Interviewer: What is the target?

Designer: A cyclic diguanosine monophosphate-binding protein from Ectothiorhodospiraceae. The sequence may be just one of its domains.

Interviewer: These are the starting sequences.

Target: MSGSEPDERRHFHRIHFGQPATLHAPGGDVDVTVEDISLHGARLGLAAGTPLRLEVGERAQLTLALTAGETIRMELELRHREGDSLGCACRHIDIDSISRLRRLVELNLGDPALLQRDLAELAG

Minibinder: QSSSEWLSIRELARALRARIKELDSPRELYGYARLFIEAYEESDPEVKREIREVLKEILEVLRSR

This is the structural model for those sequences.
Amino acid sequence: MSGSEPDERRHFHRIHFGQPATLHAPGGDVDVTVEDISLHGARLGLAAGTPLRLEVGERAQLTLALTAGETIRMELELRHREGDSLGCACRHIDIDSISRLRRLVELNLGDPALLQRDLAELAG
Amino acid sequence: QSSSEWLSIRELARALRARIKELDSPRELYGYARLFIEAYEESDPEVKREIREVLKEILEVLRSR
């Protein structure tokens, strides 16, 4: 249908998420909501009035609790802030967290044919 | 030293390449593929190259079945 760049710019939706997490920033721990998360980064939400001492380019560690006592831990860098919304890049991920993130992604792999096509295009 | 427990995307791609050859599960392989594909477009050129290499390994394993 749309002819403007649908397949030339890989457009994956990050895992849509609404889970509470803790952001360990230089000024102290802050409660956030993980709005989406991927290996590249996360979008985080702050409740109104939440103080946060974190400038663009600074790093903080995210701790996201999953069910069954498991956690995902990421070192994030703040890339963009619009009010209560934080766009963060993942600089490092805890080694135990990668399999947990993979399992979250497995729950919503989407259309297998599209994934196979994208894999073939990038891998070549 | 605890630095080996925290990995960049590039380090993850390199570390995973050897493990991918041992995986039998298409589901796990596609899960890893999805993770790296999602990171690809926003990655620096060096990281993109490493991502392409791990994706190539995944594709090779999937096709060898």

Where is the site?

Designer: It spans the target's helices between I95 and A123, a strand edge around I93, and loop residues S38 to H40. All structures and binding changes here are computed, not measured.

Interviewer: What does the first step, I9→V with R34→E, do?

Designer: The binder's I9, in helix 1, touches target L39. Its R34, in helix 2, touches target F12, V105 and L109 and hydrogen-bonds to the target's backbone. The pair is predicted to bind worse. V9 keeps its contact, but E34 loses F12 and the hydrogen bonds, plausibly because a carboxylate cannot donate to backbone carbonyls. Either replacement could contribute.

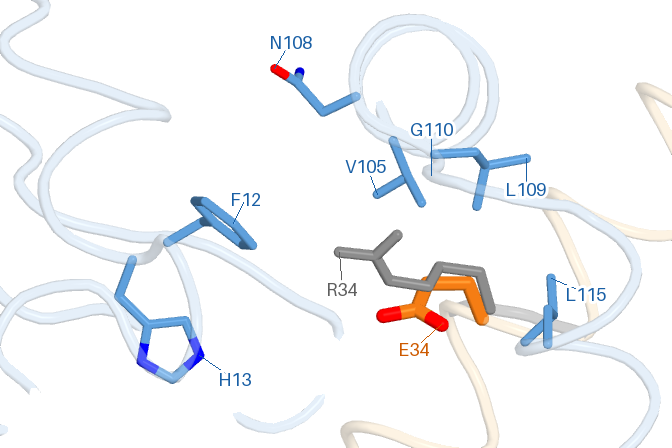
R34→E near target F12, V105 and L109, with the old side chain gray, the new one orange and target residues blue. Only one of the repeated predictions is pictured each time, with dashes for its possible hydrogen bonds; the text follows the consensus of the predictions, so the two can differ.

Interviewer: And L16→M?

Designer: L16, in helix 1, has no lasting hold on the target. The variant is predicted to bind better and becomes the best design so far. Methionine makes no consistent contact either, and small gains and losses elsewhere leave the improvement unexplained.

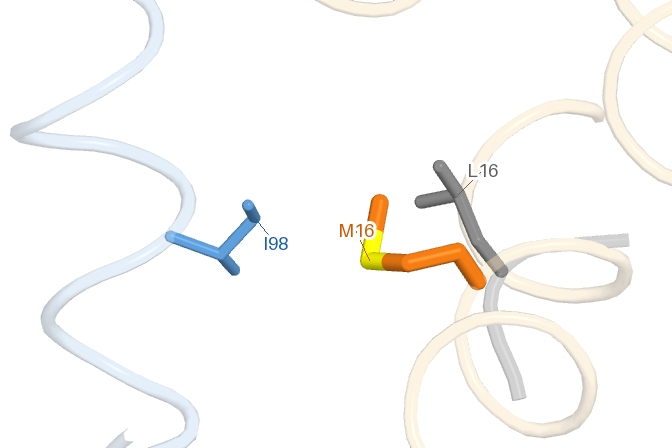
L16→M near target I98.

Interviewer: What about W6→Q with Y32→H?

Designer: W6, in the opening loop, lies across target Q61, R73, M74 and H92 to D94. Y32, in helix 2, rests against target R102. This design is predicted to bind far worse. Both new residues form hydrogen bonds, to Q61 and R102 respectively, but Q6 covers less surface, and binder E5 loses its backbone bond to target I95. Lost nonpolar packing at either position may be responsible.

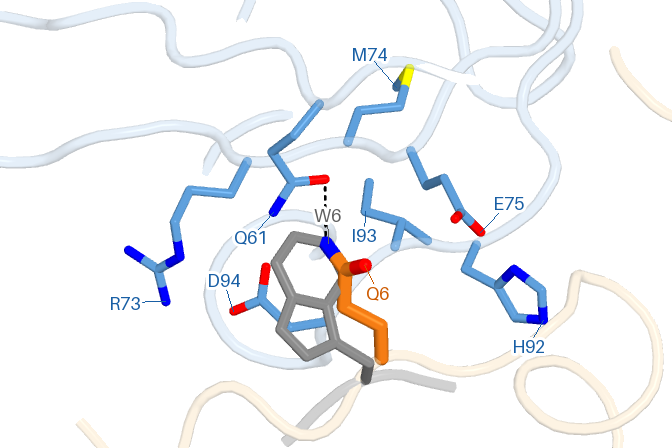
W6→Q beside target Q61, R73, H92 and I93.

Interviewer: How do K56→E and L62→F fare?

Designer: Both sit in helix 3, where K56 touches target A123 and L62 grazes target L119. Together they are predicted to bind worse. E56 keeps its contact and F62 settles against L119, while binder L55 loses A123. The contacts offer no clear cause.

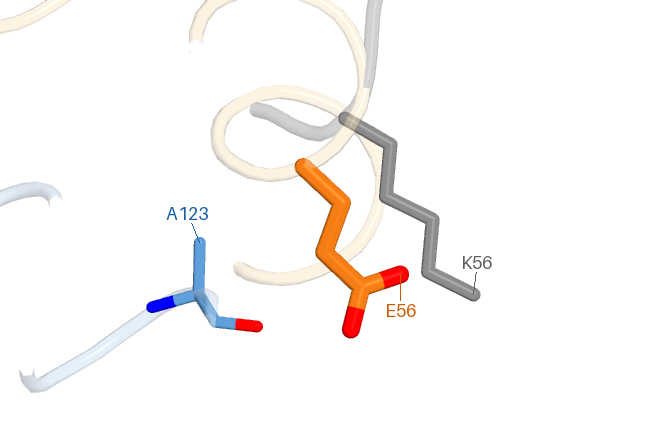
K56→E beside target A123.

Interviewer: What happens with Y32→L?

Designer: This removes the tyrosine lying against target R102, and the design is predicted to bind worse. Leucine still reaches R102, but an aromatic face probably suits arginine's flat, charged group better.

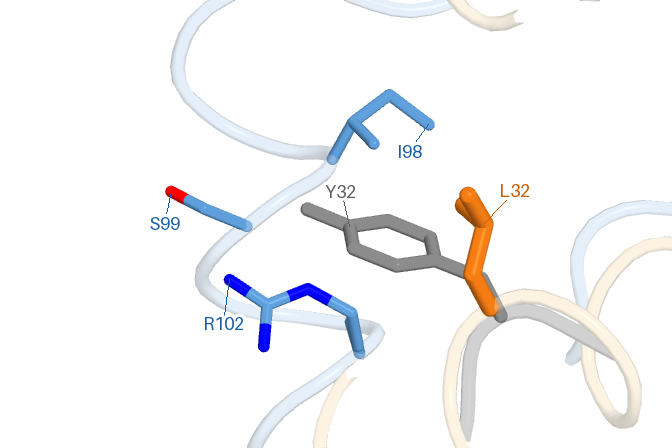
Y32→L near target I98, S99 and R102.

Interviewer: And E5→Q with E38→Y?

Designer: E5, in the opening loop, bonds backbone to backbone with target I95. E38, in helix 2, only brushes target S38 and H40. The combination is predicted to bind worse. Q5 keeps its bond, Y38 hardly reaches H40, and binder R34 loses a hydrogen bond to target N108. The ring may add bulk without useful contact, though neither replacement is isolated.

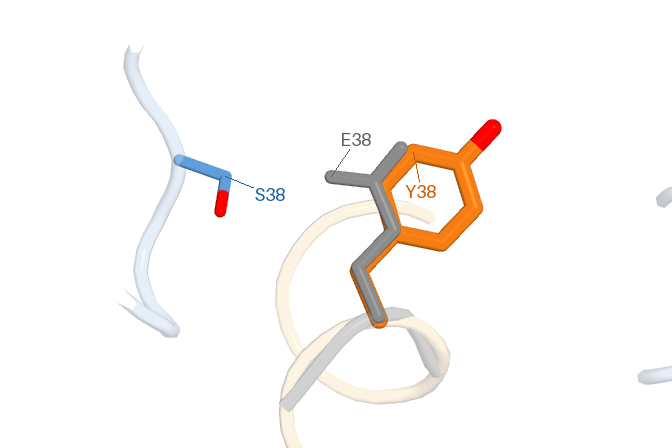
E38→Y near target S38.

Interviewer: What does W6→L do?

Designer: It replaces the broad ring covering the target's strands, and the design is predicted to bind about the same. Leucine retains target R73 and H92 to D94. The E5 backbone bond goes, but binder M16 and F36 reach target I98, perhaps compensating. Tryptophan itself seems dispensable.

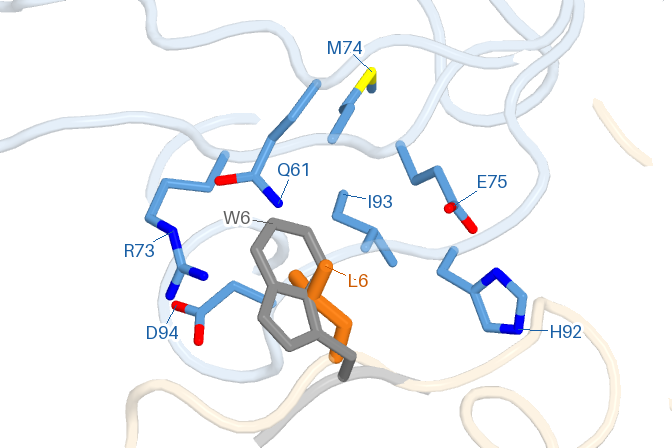
W6→L beside target R73, H92, I93 and D94.

Interviewer: And L35→F?

Designer: L35, in helix 2, nestles among target I98, L101, R102 and V105. With phenylalanine, the design is predicted to bind far worse. The ring gains target L39 but loses V105, and binder E28 stops packing against R102. This pocket probably fits leucine too closely to accept a rigid ring.

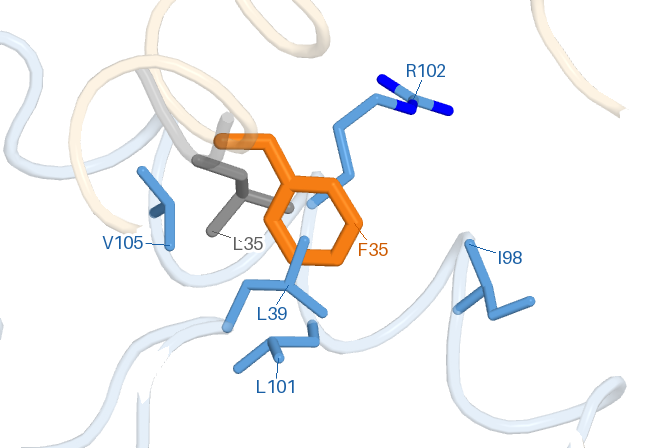
L35→F among target L39, I98, L101, R102 and V105.

Interviewer: How about E42→L?

Designer: E42, in helix 2, leans against target H40. The variant is predicted to bind much as before. Leucine keeps that contact and adds a hydrogen bond through the backbone, so the negative charge appears unnecessary.

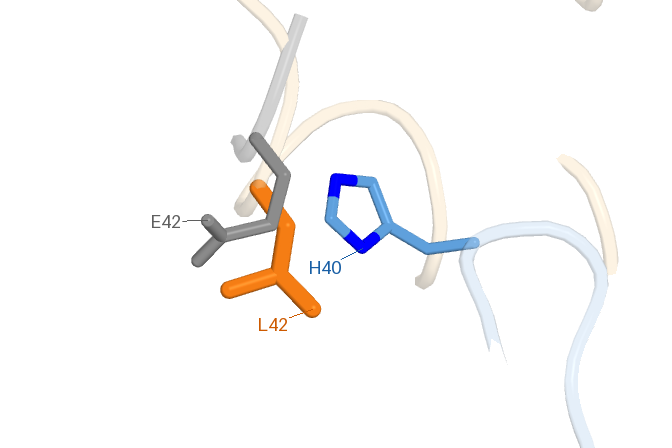
E42→L beside target H40.

Interviewer: What comes of I9→A with R34→L?

Designer: I9 touches target L39, while R34 touches target V105 and L109 and bonds to the backbone of target N108. The pair is predicted to bind far worse. Alanine loses L39. Leucine reaches target H13 and L115, but gives up L109 and the hydrogen bond. Either loss could matter, since these positions again change together.

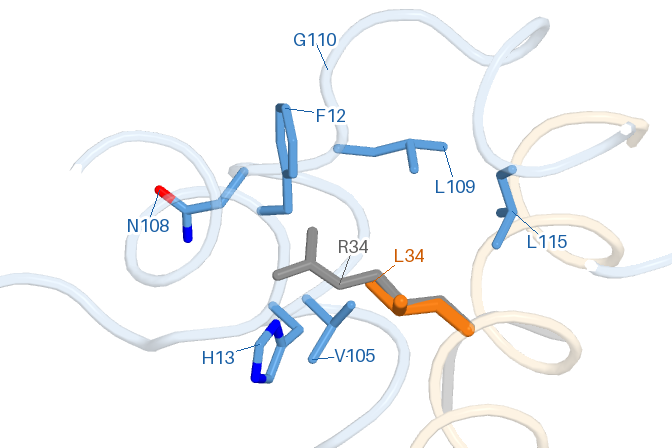
R34→L near target H13, V105, N108, L109 and L115.

Interviewer: And A15→V with E38→D?

Designer: A15, in helix 1, makes no regular target contact, and E38 skims target S38 and H40. This design is predicted to bind better, so both replacements carry forward. V15 stays out of contact, while D38 sits against S38. The shorter acid may fit that loop more neatly, but valine could help indirectly. Binder R34 loses its N108 bond here too, so that bond seems inessential.

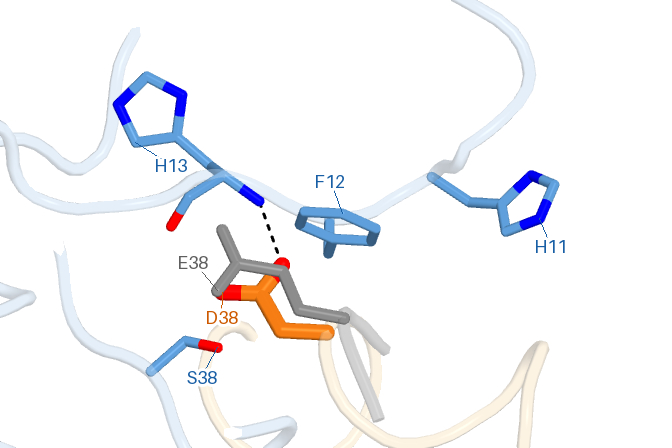
E38→D near target H11, F12, H13 and S38.

Interviewer: What does G31→A do?

Designer: G31, in helix 2, lightly contacts target R102, V105, E106 and L109. The variant is predicted to bind about equally well. The added methyl meets R102 and E106, but binder L35 loses target I98, possibly cancelling the gain.

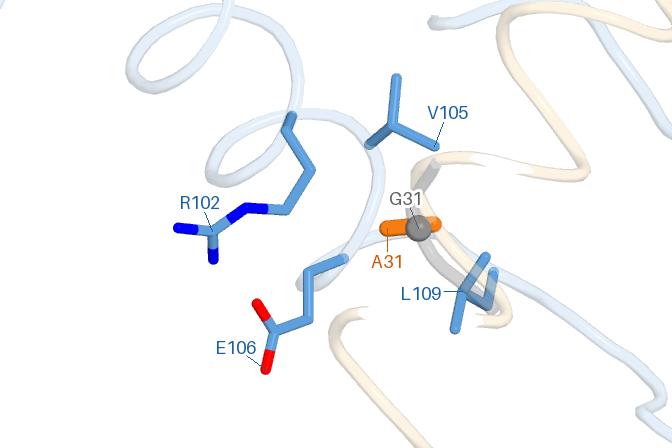
G31→A facing target R102, V105, E106 and L109.

Interviewer: And S4→G?

Designer: S4, near the binder's N-terminus, hydrogen-bonds to target R73. Predicted binding is essentially unchanged. Glycine loses the bond and just grazes target D94, suggesting that this peripheral bond is worth little.

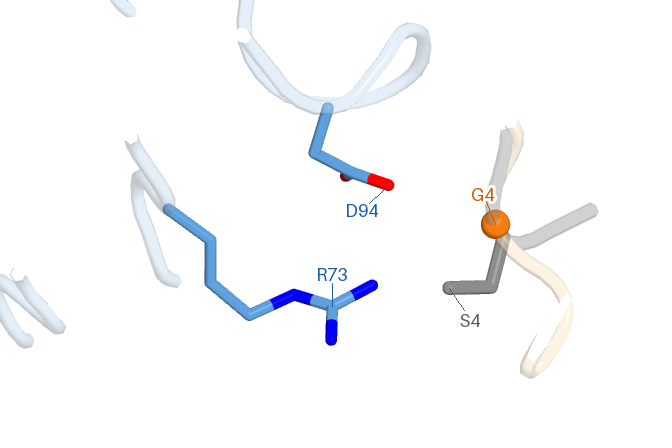
S4→G near target R73 and D94.

Interviewer: What about E28→D?

Designer: E28, in helix 2, lies along target R102 and forms a salt bridge with it. The shorter acid is predicted to bind worse. It keeps the bridge but loses the packing, and its charge sits close to target E106. Glutamate's extra reach probably serves the arginine while avoiding that repulsion.

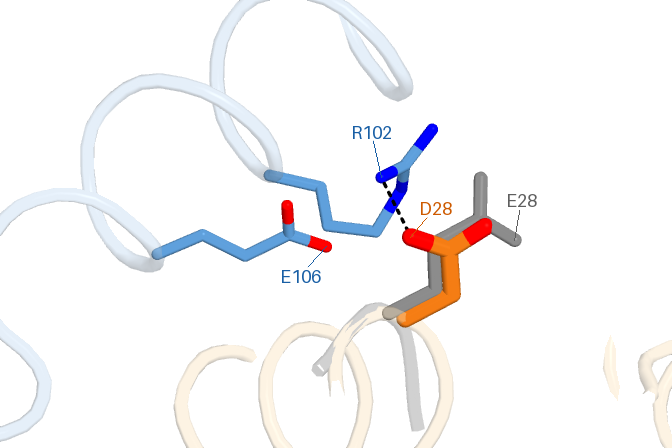
E28→D near target R102 and E106.

Interviewer: And A18→E together with G31→A?

Designer: A18, in helix 1, has no settled target contact, and G31 faintly touches the target helix around R102. The pair is predicted to bind about the same. E18 stays clear of the target, and A31 repeats its earlier trade, so the glutamate looks neutral.

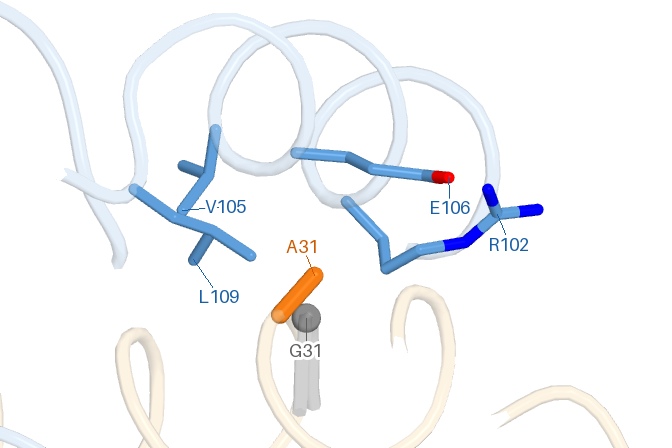
G31→A beside target R102, V105, E106 and L109.

Interviewer: How does the step with E42→I and L55→F go?

Designer: E42 touches and hydrogen-bonds to target H40. L55, in helix 3, meets target L119 and L122. The design is predicted to bind better and becomes the best design so far. I42 stays against H40 without the bond, F55 extends to target A123, and binder D38 gains a hydrogen bond to target S38. The larger ring plausibly covers the nonpolar helix face more fully, although isoleucine may share the credit.

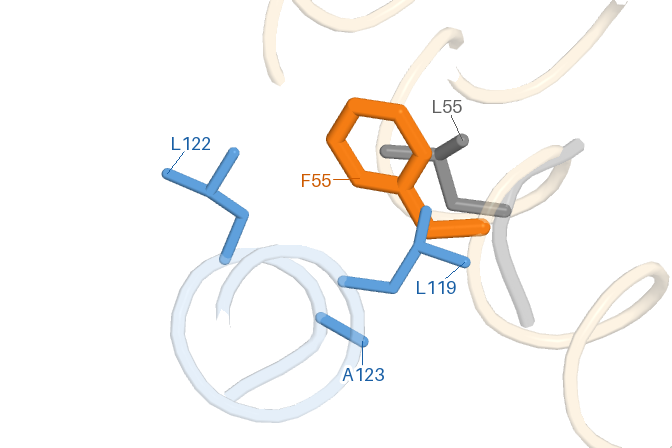
L55→F beside target L119, L122 and A123.

Interviewer: And Q1→N?

Designer: Q1, at the binder's tip, has no persistent target contact. The variant is predicted to bind no differently. Asparagine also stays clear, so the replacement is not kept.

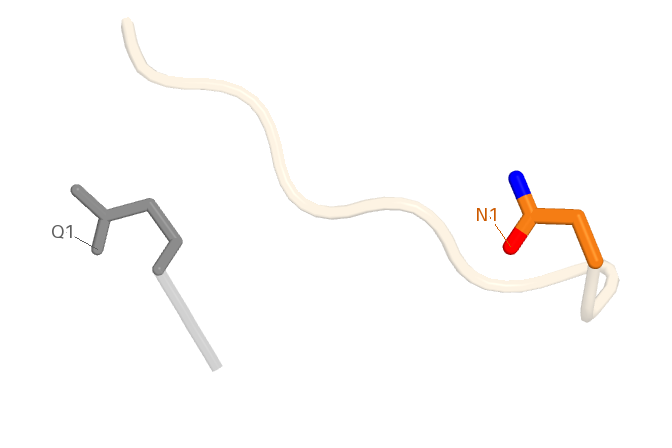
Q1→N, with the old binder laid onto the new pose and no target residue close enough to draw.

Interviewer: Which design is best overall?

Designer: The one carrying A15→V, L16→M, E38→D, E42→I and L55→F. It is predicted to bind far better than the start, with a confidently modelled interface.

Its sequence is: QSSSEWLSIRELARVMRARIKELDSPRELYGYARLFIDAYEISDPEVKREIREVFKEILEVLRSR

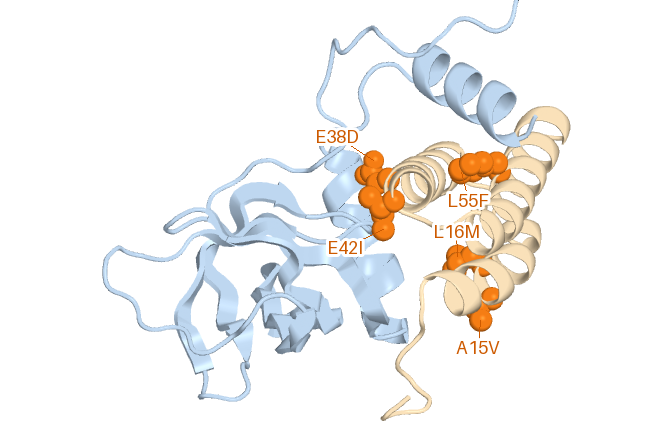
The final complex, with the target pale blue, the binder pale orange and side chains that differ from the start as orange spheres.

Interviewer: So what does this target want from a binder?

Designer: The predictions favor a nonpolar center, with binder L35 in the pocket between target I98 and V105, and binder I37, F55 and L59 around target L119. Target R102 is best met by a long acid at binder position 28 and tyrosine at 32. At the strand edge, binder E5 and L7 supply backbone bonds, and position 6 accepts tryptophan or leucine.

Evidence from paired replacements is less certain, but it favors keeping binder I9 and R34, with aspartate at 38 and the isoleucine at 42 that accompanies F55. Methionine at 16 is favored for unclear reasons. The predictions argue against phenylalanine at 35, leucine at 32, and a short acid at 28 that brings its charge near target E106.